Side-chain swaps in a nanobody against a Rhodobacterales ribbon-helix-helix domain-containing protein

Target sequence: MSRPVKRSLTLKGHRTSVSLEDDFWKAFRDIAAEKNLPINVLAAKIDAERDLDTGLASAIRLYVLHHFRNAS

Starting nanobody (VHH) sequence: EVQLVESGGRLVRTGGSLRLSCAASGLTPGLALYSWFRQAPGKEREVVADIMDIGDPTWHADFVKGRFTISRDNAKNTVYLQMNSLKPEDTAVYYCARKDISAKDRRFHWGQGTQVTVSS

Folding the sequences together gives this model.
């Protein structure tokens, strides 16, 4: 397992970063591609829907988890 | 070939505690998802909890939140389900399942199941 790497995102015109392992980042990008969404759009949606006590990186990890648990 | 062996299921009283184990072998490289599912008689199999193989994140179904905790021992390739405050409605066969997220084949590999029975 690789260690987390800082990844840049732009949410509603504001730059931010999340620390994600290579495999999580790749999976997140692949999901965005499957949905025909820019990665920043998907990240903004996740950011808007997350619980207040859940950081963005953690919310993205949960999104990846749920996507693959539900995939067939 | 991935193999999953569950253990720890038994008869316990309402309010009791139990820990299930899932020992994994034949693992493929890459990020993987482990899940506990359960299937009660006459019901569909339902997801109980999830954990990614790096130990984070976890997720728990609302019907077990606060009572069940999924965890993983990276060194032993073992996933656990700690079950507290057990109720008769928790009676089911509990299955461990694993999915390689990196693979094109995104099907779960399943264990044989372990029976949990919670008496009144």
């Amino acid at each position: 397992m690789s260690r987390p790497v800082k990844r840049s995102l732009t949410l509603k015109g504001h730059r931010t970063s999340v620390s994600l392992e290579d495999d999580f980042w790749k999976a997140f990008r692949d999901i965005a591609a499957e949905k025909n969404l820019p990665i920043n759009v998907l990240a903004a949606k996740i950011d808007a829907e997350r619980d207040l006590d859940t950081g963005l990186a953690s919310a993205i990890r949960l999104y990846v988890l749920h996507h693959f648990r539900n995939a067939s | 070939e991935v193999q999953l062996v569950e253990s720890g299921g038994r008869l316990v009283r309402t309010g009791g505690s139990l820990r299930l184990s899932c020992a994994a072998s034949g693992l493929t490289p890459g990020l993987a998802l482990y899940s506990w599912f359960r299937q009660a008689p006459g019901k569909e199999r339902e997801v109980v909890a999830d954990i990614m193989d790096i130990g984070d994140p976890t997720w728990h179904a609302d019907f077990v939140k606060g009572r069940f905790t999924i965890s993983r021992d990276n060194a032993k390739n073992t996933v656990y389900l700690q079950m507290n405050s057990l109720k008769p409605e928790d009676t089911a066969v509990y299955y461990c399942a694993r999915k390689d997220i990196s693979a094109k084949d995104r099907r779960f590999h399943w264990g044989q199941g372990t029976q949990v029975t919670v008496s009144s």

The site on the target, a ribbon-helix-helix domain-containing protein from Rhodobacterales, is mostly helical. It combines hydrophobic Phe24, Leu62, Leu65 and Phe68 with polar Glu21, Asp23, Arg61, His66 and Arg69. All structures and binding effects are computed estimates that no experiment has tested. Residues are numbered sequentially along each chain, not by an antibody scheme. Each step makes its swaps in the incumbent, the best binder so far, which stays unless a variant outranks it.

1. The CDR1 swap p.Leu33Trp ranks lower than the starting design. Tryptophan keeps leucine's contacts with target Leu65 and Arg69 and adds Phe68, but binder Ile54 and Pro57 lose target Phe24, and Ile54 also loses target Glu21. The larger ring may push CDR2 out of place.

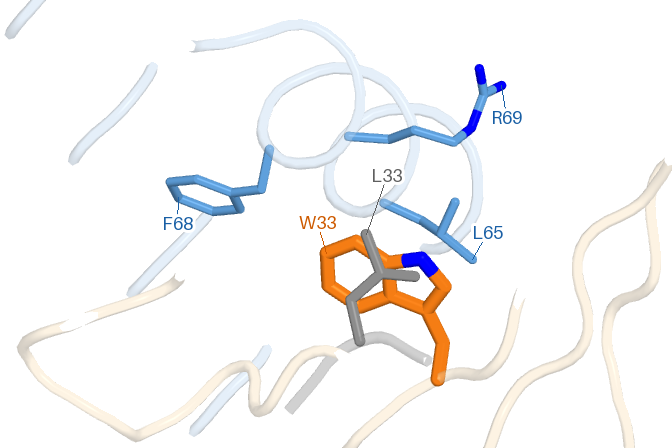
Binder p.Leu33Trp, old side chain gray and new orange, with target Leu65, Phe68 and Arg69 in blue. Each close-up shows one of several predicted models, with close polar atoms joined by dashes; the text follows the consensus of the predictions, so the two can differ.

2. Pairing p.Asp53Leu in CDR2 with p.Phe108Glu in CDR3 gives a predicted loss. Position 53 has no stable target contact either way. Binder Phe108 lies against target Arg69, whereas glutamate, despite its complementary charge, finds no lasting partner. Lost aromatic packing is a plausible cause, though neither swap is isolated.

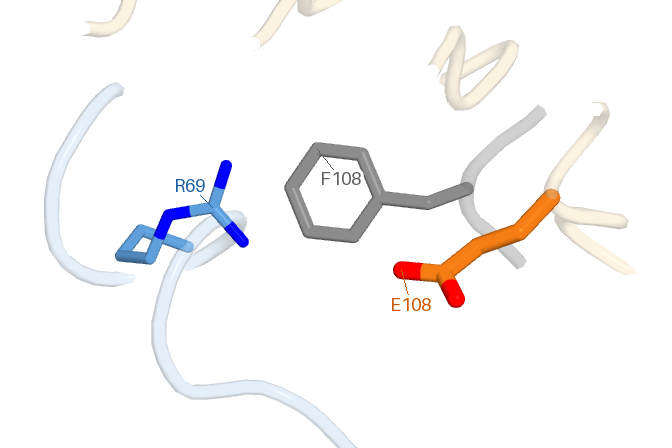
Binder p.Phe108Glu with target Arg69.

3. In CDR3, p.Lys99Val is expected to hurt. Lysine hydrogen-bonds to the backbone of target Phe68 and Ala71, which a short, nonpolar valine side chain cannot do. The nanobody shifts and its Trp59 loses target Arg69, suggesting that these bonds help orient it.

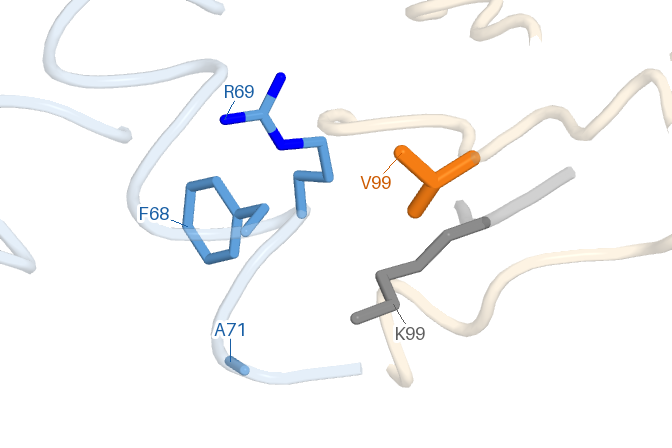
Binder p.Lys99Val with target Phe68, Arg69 and Ala71.

4. The CDR1 swap p.Leu31His ranks about level with the incumbent and is not kept. Leucine touches target Asp23 and Phe24; histidine gives up Phe24 but hydrogen-bonds to Asp23. That bond, or rearranged packing such as binder Met52 reaching target Val64, may offset the loss.

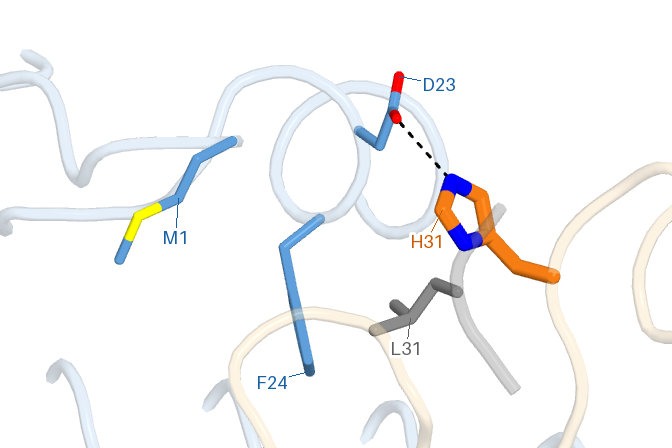
Binder p.Leu31His with target Met1, Asp23 and Phe24.

5. At the same position, p.Leu31Arg is computed to be unfavorable. Arginine forms a salt bridge with target Asp23 but leaves Phe24, and binder Pro57 loses target Leu65. The charge pair apparently does not repay the missing hydrophobic contacts.

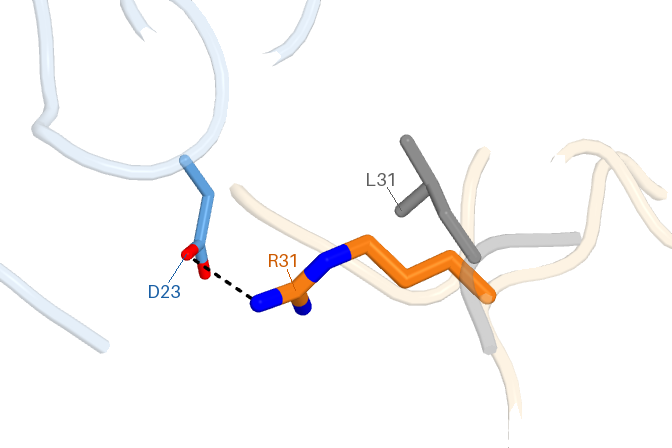
Binder p.Leu31Arg with target Asp23, the old binder superimposed on the new pose.

6. The CDR1 pair p.Gly30Met and p.Leu31Val is inferior by the score. Glycine only grazes target Asp23, and methionine makes no lasting contact. Valine, shorter than leucine, keeps target Asp23 but misses Phe24. Either reduced reach or the loss of glycine's flexibility could be responsible.

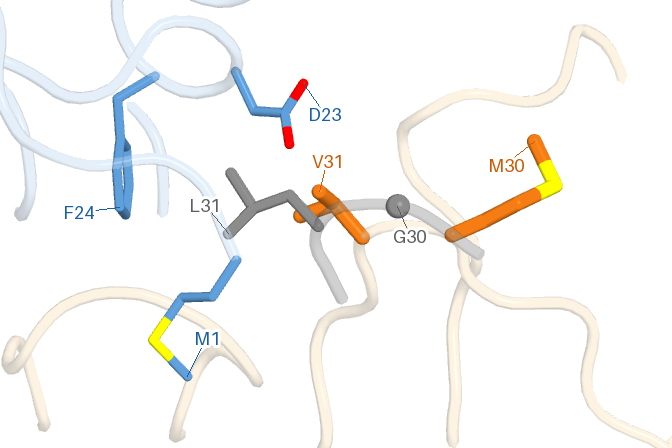
Binder p.Leu31Val and p.Gly30Met with target Met1, Asp23 and Phe24.

7. Combining p.Leu31Ser with the CDR2 swap p.Trp59Leu ranks lower. Serine hydrogen-bonds to target Asp23 but lacks the Phe24 contact. At position 59, leucine retains target His66 and trades Arg69 for Leu65. Both side chains shrink, and this step alone cannot separate their effects.

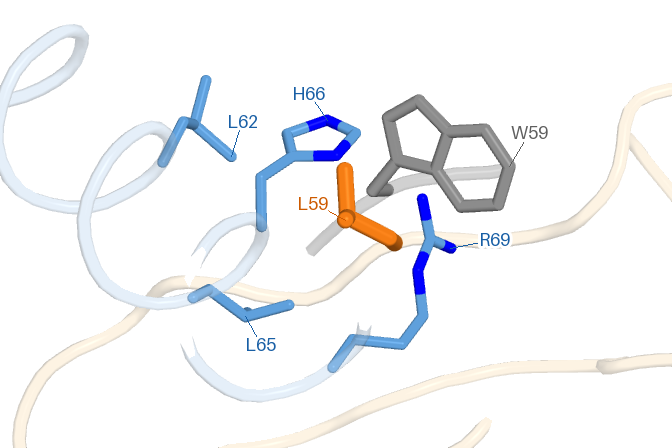
Binder p.Trp59Leu with target Leu62, Leu65, His66 and Arg69.

8. Together, p.Thr58Leu and p.Trp59Leu leave the ranking essentially unchanged, so the incumbent stays. Position 58 remains marginal to the interface, while binder Leu59 loses target Arg69 and meets Leu62, Leu65 and His66. Leucine seems tolerable here, which points tentatively to the serine as the liability in step 7.

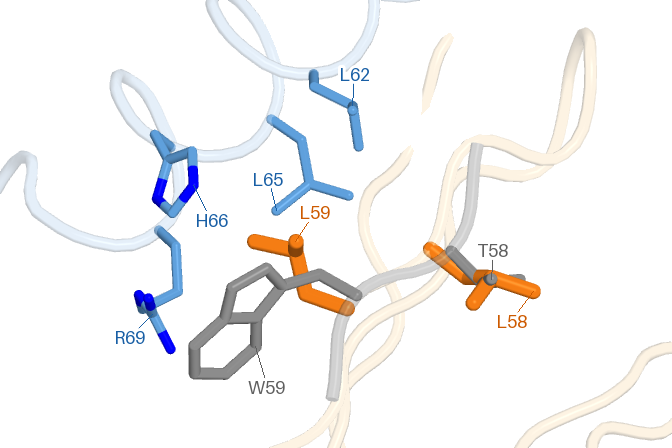
Binder p.Trp59Leu and p.Thr58Leu with target Leu62, Leu65, His66 and Arg69.

9. In CDR2, p.Asp56Phe is a predicted gain and is carried forward. Aspartate only brushes target Phe24 and Arg61, whereas phenylalanine rests against Glu21 and Arg61, although binder Ile54 loses target Glu21. The ring probably benefits from covering the hydrocarbon stems of these charged side chains.

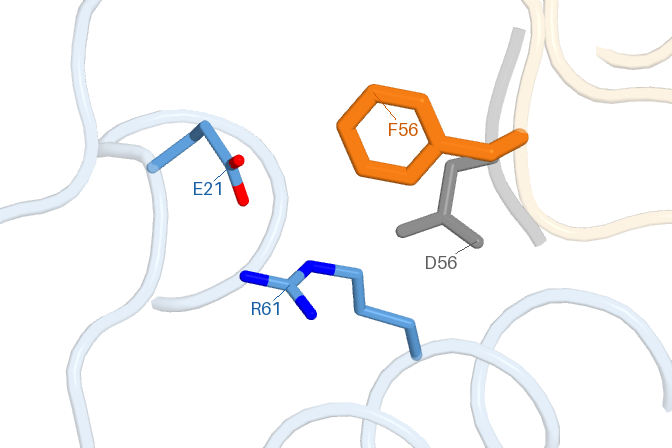
Binder p.Asp56Phe with target Glu21 and Arg61.

10. Against the new incumbent, p.Leu31Thr ranks lower. Threonine hydrogen-bonds to target Asp23, and binder Trp59 gains a hydrogen bond to target His66, but position 31 again loses target Phe24. The added polar contacts appear insufficient to replace leucine's packing.

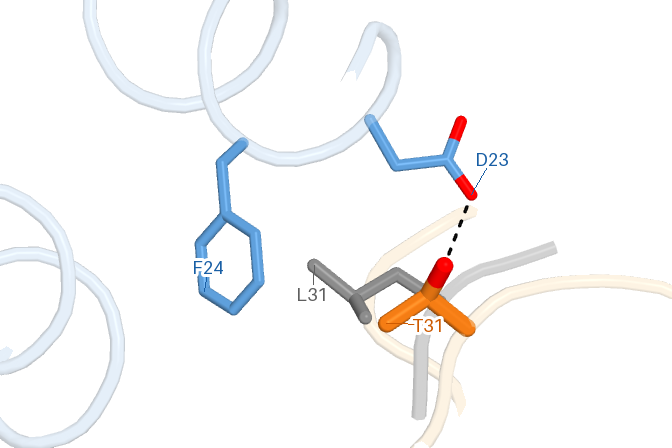
Binder p.Leu31Thr with target Asp23 and Phe24.

11. The CDR1 swap p.Gly30Tyr is expected to hurt. Glycine's glancing contact with target Asp23 disappears, and tyrosine finds no stable partner. So small a contact change explains little; the loop may prefer glycine's backbone freedom, which would also fit step 6.

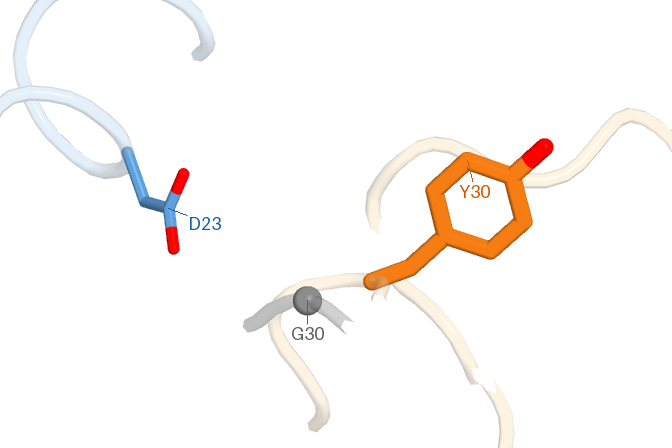
Binder p.Gly30Tyr with target Asp23.

12. In CDR2, p.Pro57Gln produces a large predicted loss. Proline nestles among target Phe24, Arg61, Leu62 and Leu65, while glutamine keeps only Arg61 and Leu62. Binder Leu31 and Ile54 also lose target Phe24. The compact, rigid ring likely both fits this largely hydrophobic patch and positions its neighbors.

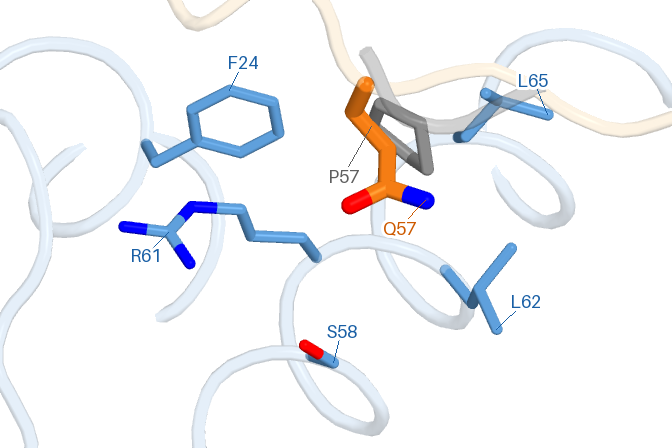
Binder p.Pro57Gln with target Phe24, Ser58, Arg61, Leu62 and Leu65.

13. The pair p.Pro57Tyr and p.Trp59Thr ranks far lower. Tyrosine hydrogen-bonds to the backbone of target Ser58 but loses Phe24, and threonine exchanges target His66 and Arg69 for Leu65. Binder Phe56 also comes off target Glu21 and Arg61. Proline's removal is a likely contributor, given step 12, but threonine may share the cost.

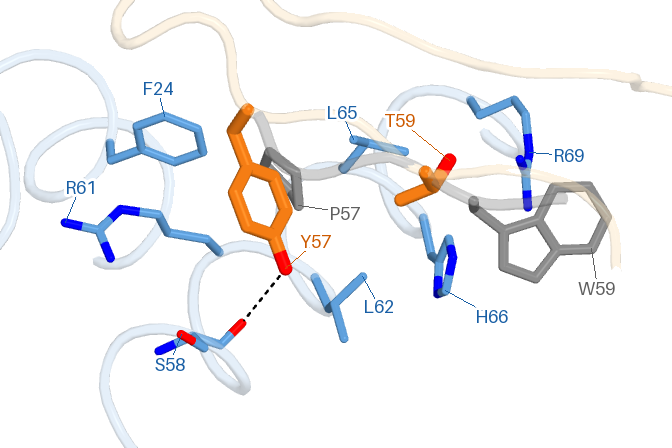
Binder p.Pro57Tyr and p.Trp59Thr with target Phe24, Ser58, Arg61, Leu62, Leu65, His66 and Arg69.

14. In CDR1, p.Leu33Tyr is computed to be strongly unfavorable. Leucine sits against target Leu65 and Arg69, but the tyrosine variant cannot be placed reliably, so its contacts are unknown. Taken with step 1, this suggests too little room for a large aromatic ring.

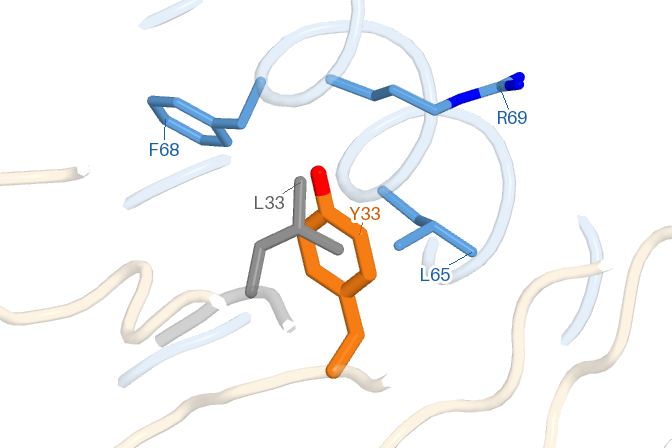
Binder p.Leu33Tyr with target Leu65, Phe68 and Arg69.

15. A variant with p.Phe56Asp and p.Phe108Tyr is inferior by the score. Aspartate forms a salt bridge with target Arg61 in place of the ring's packing against Glu21 and Arg61, and tyrosine only skims target Arg69. Undoing step 9 could account for the loss, leaving tyrosine's share uncertain.

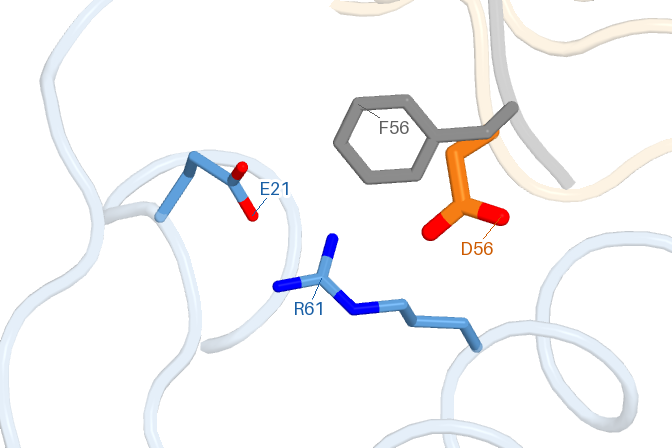
Binder p.Phe56Asp with target Glu21 and Arg61.

16. The CDR3 swap p.Ser102Leu ranks higher and joins the incumbent. Serine has no persistent target contact, whereas leucine lies along a helix at target Asp23, Lys26 and Ala27. The backbone of binder Leu31 gains a hydrogen bond to target Asp23, and binder Met52 and Lys99 add packing against target Val64 and Phe68, respectively. Leucine plausibly extends the buried surface and settles nearby contacts.

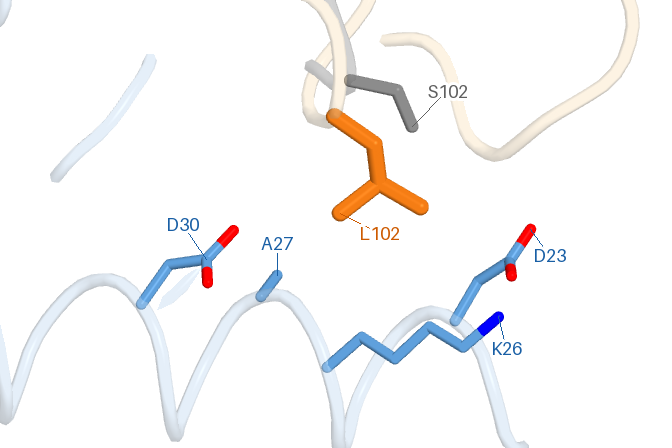
Binder p.Ser102Leu with target Asp23, Lys26, Ala27 and Asp30.

17. Also in CDR3, p.Arg106Tyr is computed to be roughly neutral and is not retained. Arginine's salt bridges to target Asp30 and Glu34 give way to packing against Ala71 and Ser72, while its Phe68 contact persists. Binder Lys99 stops packing against target Phe68. The gains and losses seem to cancel.

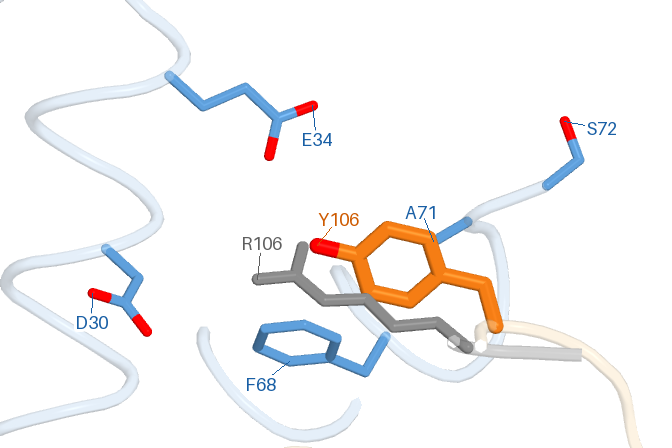
Binder p.Arg106Tyr with target Asp30, Glu34, Phe68, Ala71 and Ser72.

18. A predicted loss follows p.Ile101Ser in CDR3. Both side chains touch target Phe68, but serine offers its ring less nonpolar surface, a likely cost. Binder Leu33 and Met52 now meet target Phe68, while the contacts that binder Leu31, Met52 and Lys99 gain in step 16 disappear.

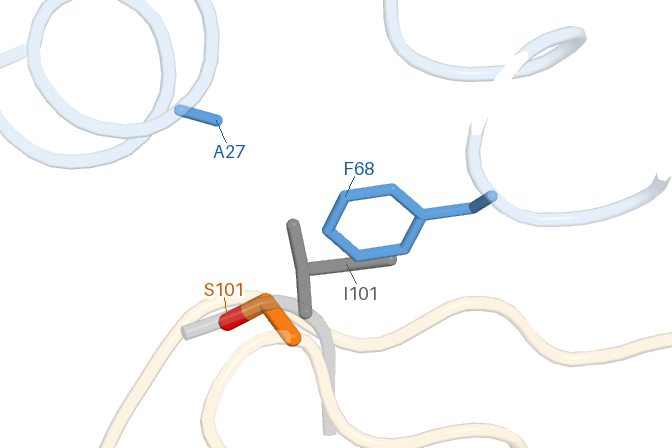
Binder p.Ile101Ser with target Ala27 and Phe68.

19. The CDR2 pair p.Met52Ala and p.Asp53Asn is superior by the score and is kept. Alanine retains target Phe24 and Leu65 but not Val64, and asparagine lightly touches target Met1. Binder Asp50 trades packing against target Leu65 for a hydrogen bond to His66, while binder Trp59 loses target Arg69 and binder Arg106 its salt bridge to target Glu34. Less bulk or less negative charge may seat the loop better, but the contacts give no clear explanation and neither swap can be credited alone.

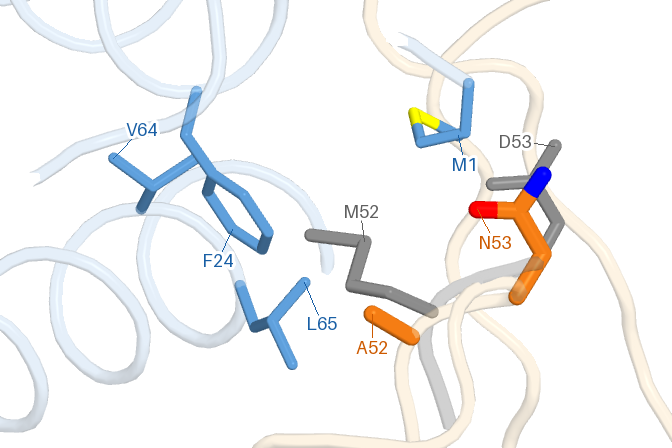
Binder p.Met52Ala and p.Asp53Asn with target Met1, Phe24, Val64 and Leu65.

The best design carries p.Met52Ala, p.Asp53Asn, p.Asp56Phe and p.Ser102Leu. It ranks far higher than the start, and its interface is predicted with confidence.

Final sequence: EVQLVESGGRLVRTGGSLRLSCAASGLTPGLALYSWFRQAPGKEREVVADIANIGFPTWHADFVKGRFTISRDNAKNTVYLQMNSLKPEDTAVYYCARKDILAKDRRFHWGQGTQVTVSS

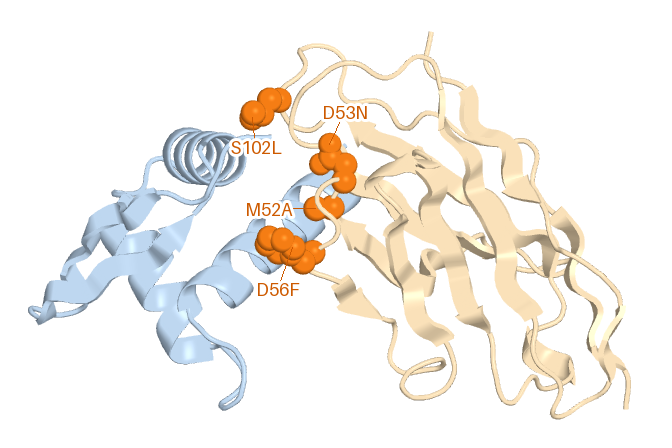
The whole final complex, with the target pale blue, the binder pale orange and side chains that differ from the start as orange spheres.

The predictions favor a binder that covers target Phe24, Leu62, Leu65 and Phe68 with well-fitted nonpolar side chains. Binder Pro57 and Leu33 appear most sensitive, supported by leucine at 31 and isoleucine at 101. Phenylalanine at 56, against target Arg61, and leucine at 102, against target Asp23, Lys26 and Ala27, each improve the ranking, while Ala52 and Asn53 are favored as a pair in the binder. Binder Lys99 supplies hydrogen bonding to the target backbone. Target Arg69 is surrounded by binder Leu33, Phe108, framework Phe37 and Val47, and the salt-bridging Asp50, although the last three are never varied. Positions 59 and 106 appear to allow some latitude.

The predictions disfavor large aromatics at binder positions 30 and 33, valine at 99, serine at 101 and replacement of the proline at 57. They also caution against giving up hydrophobic packing for a hydrogen bond or salt bridge: at position 31, only histidine makes that exchange without a predicted loss.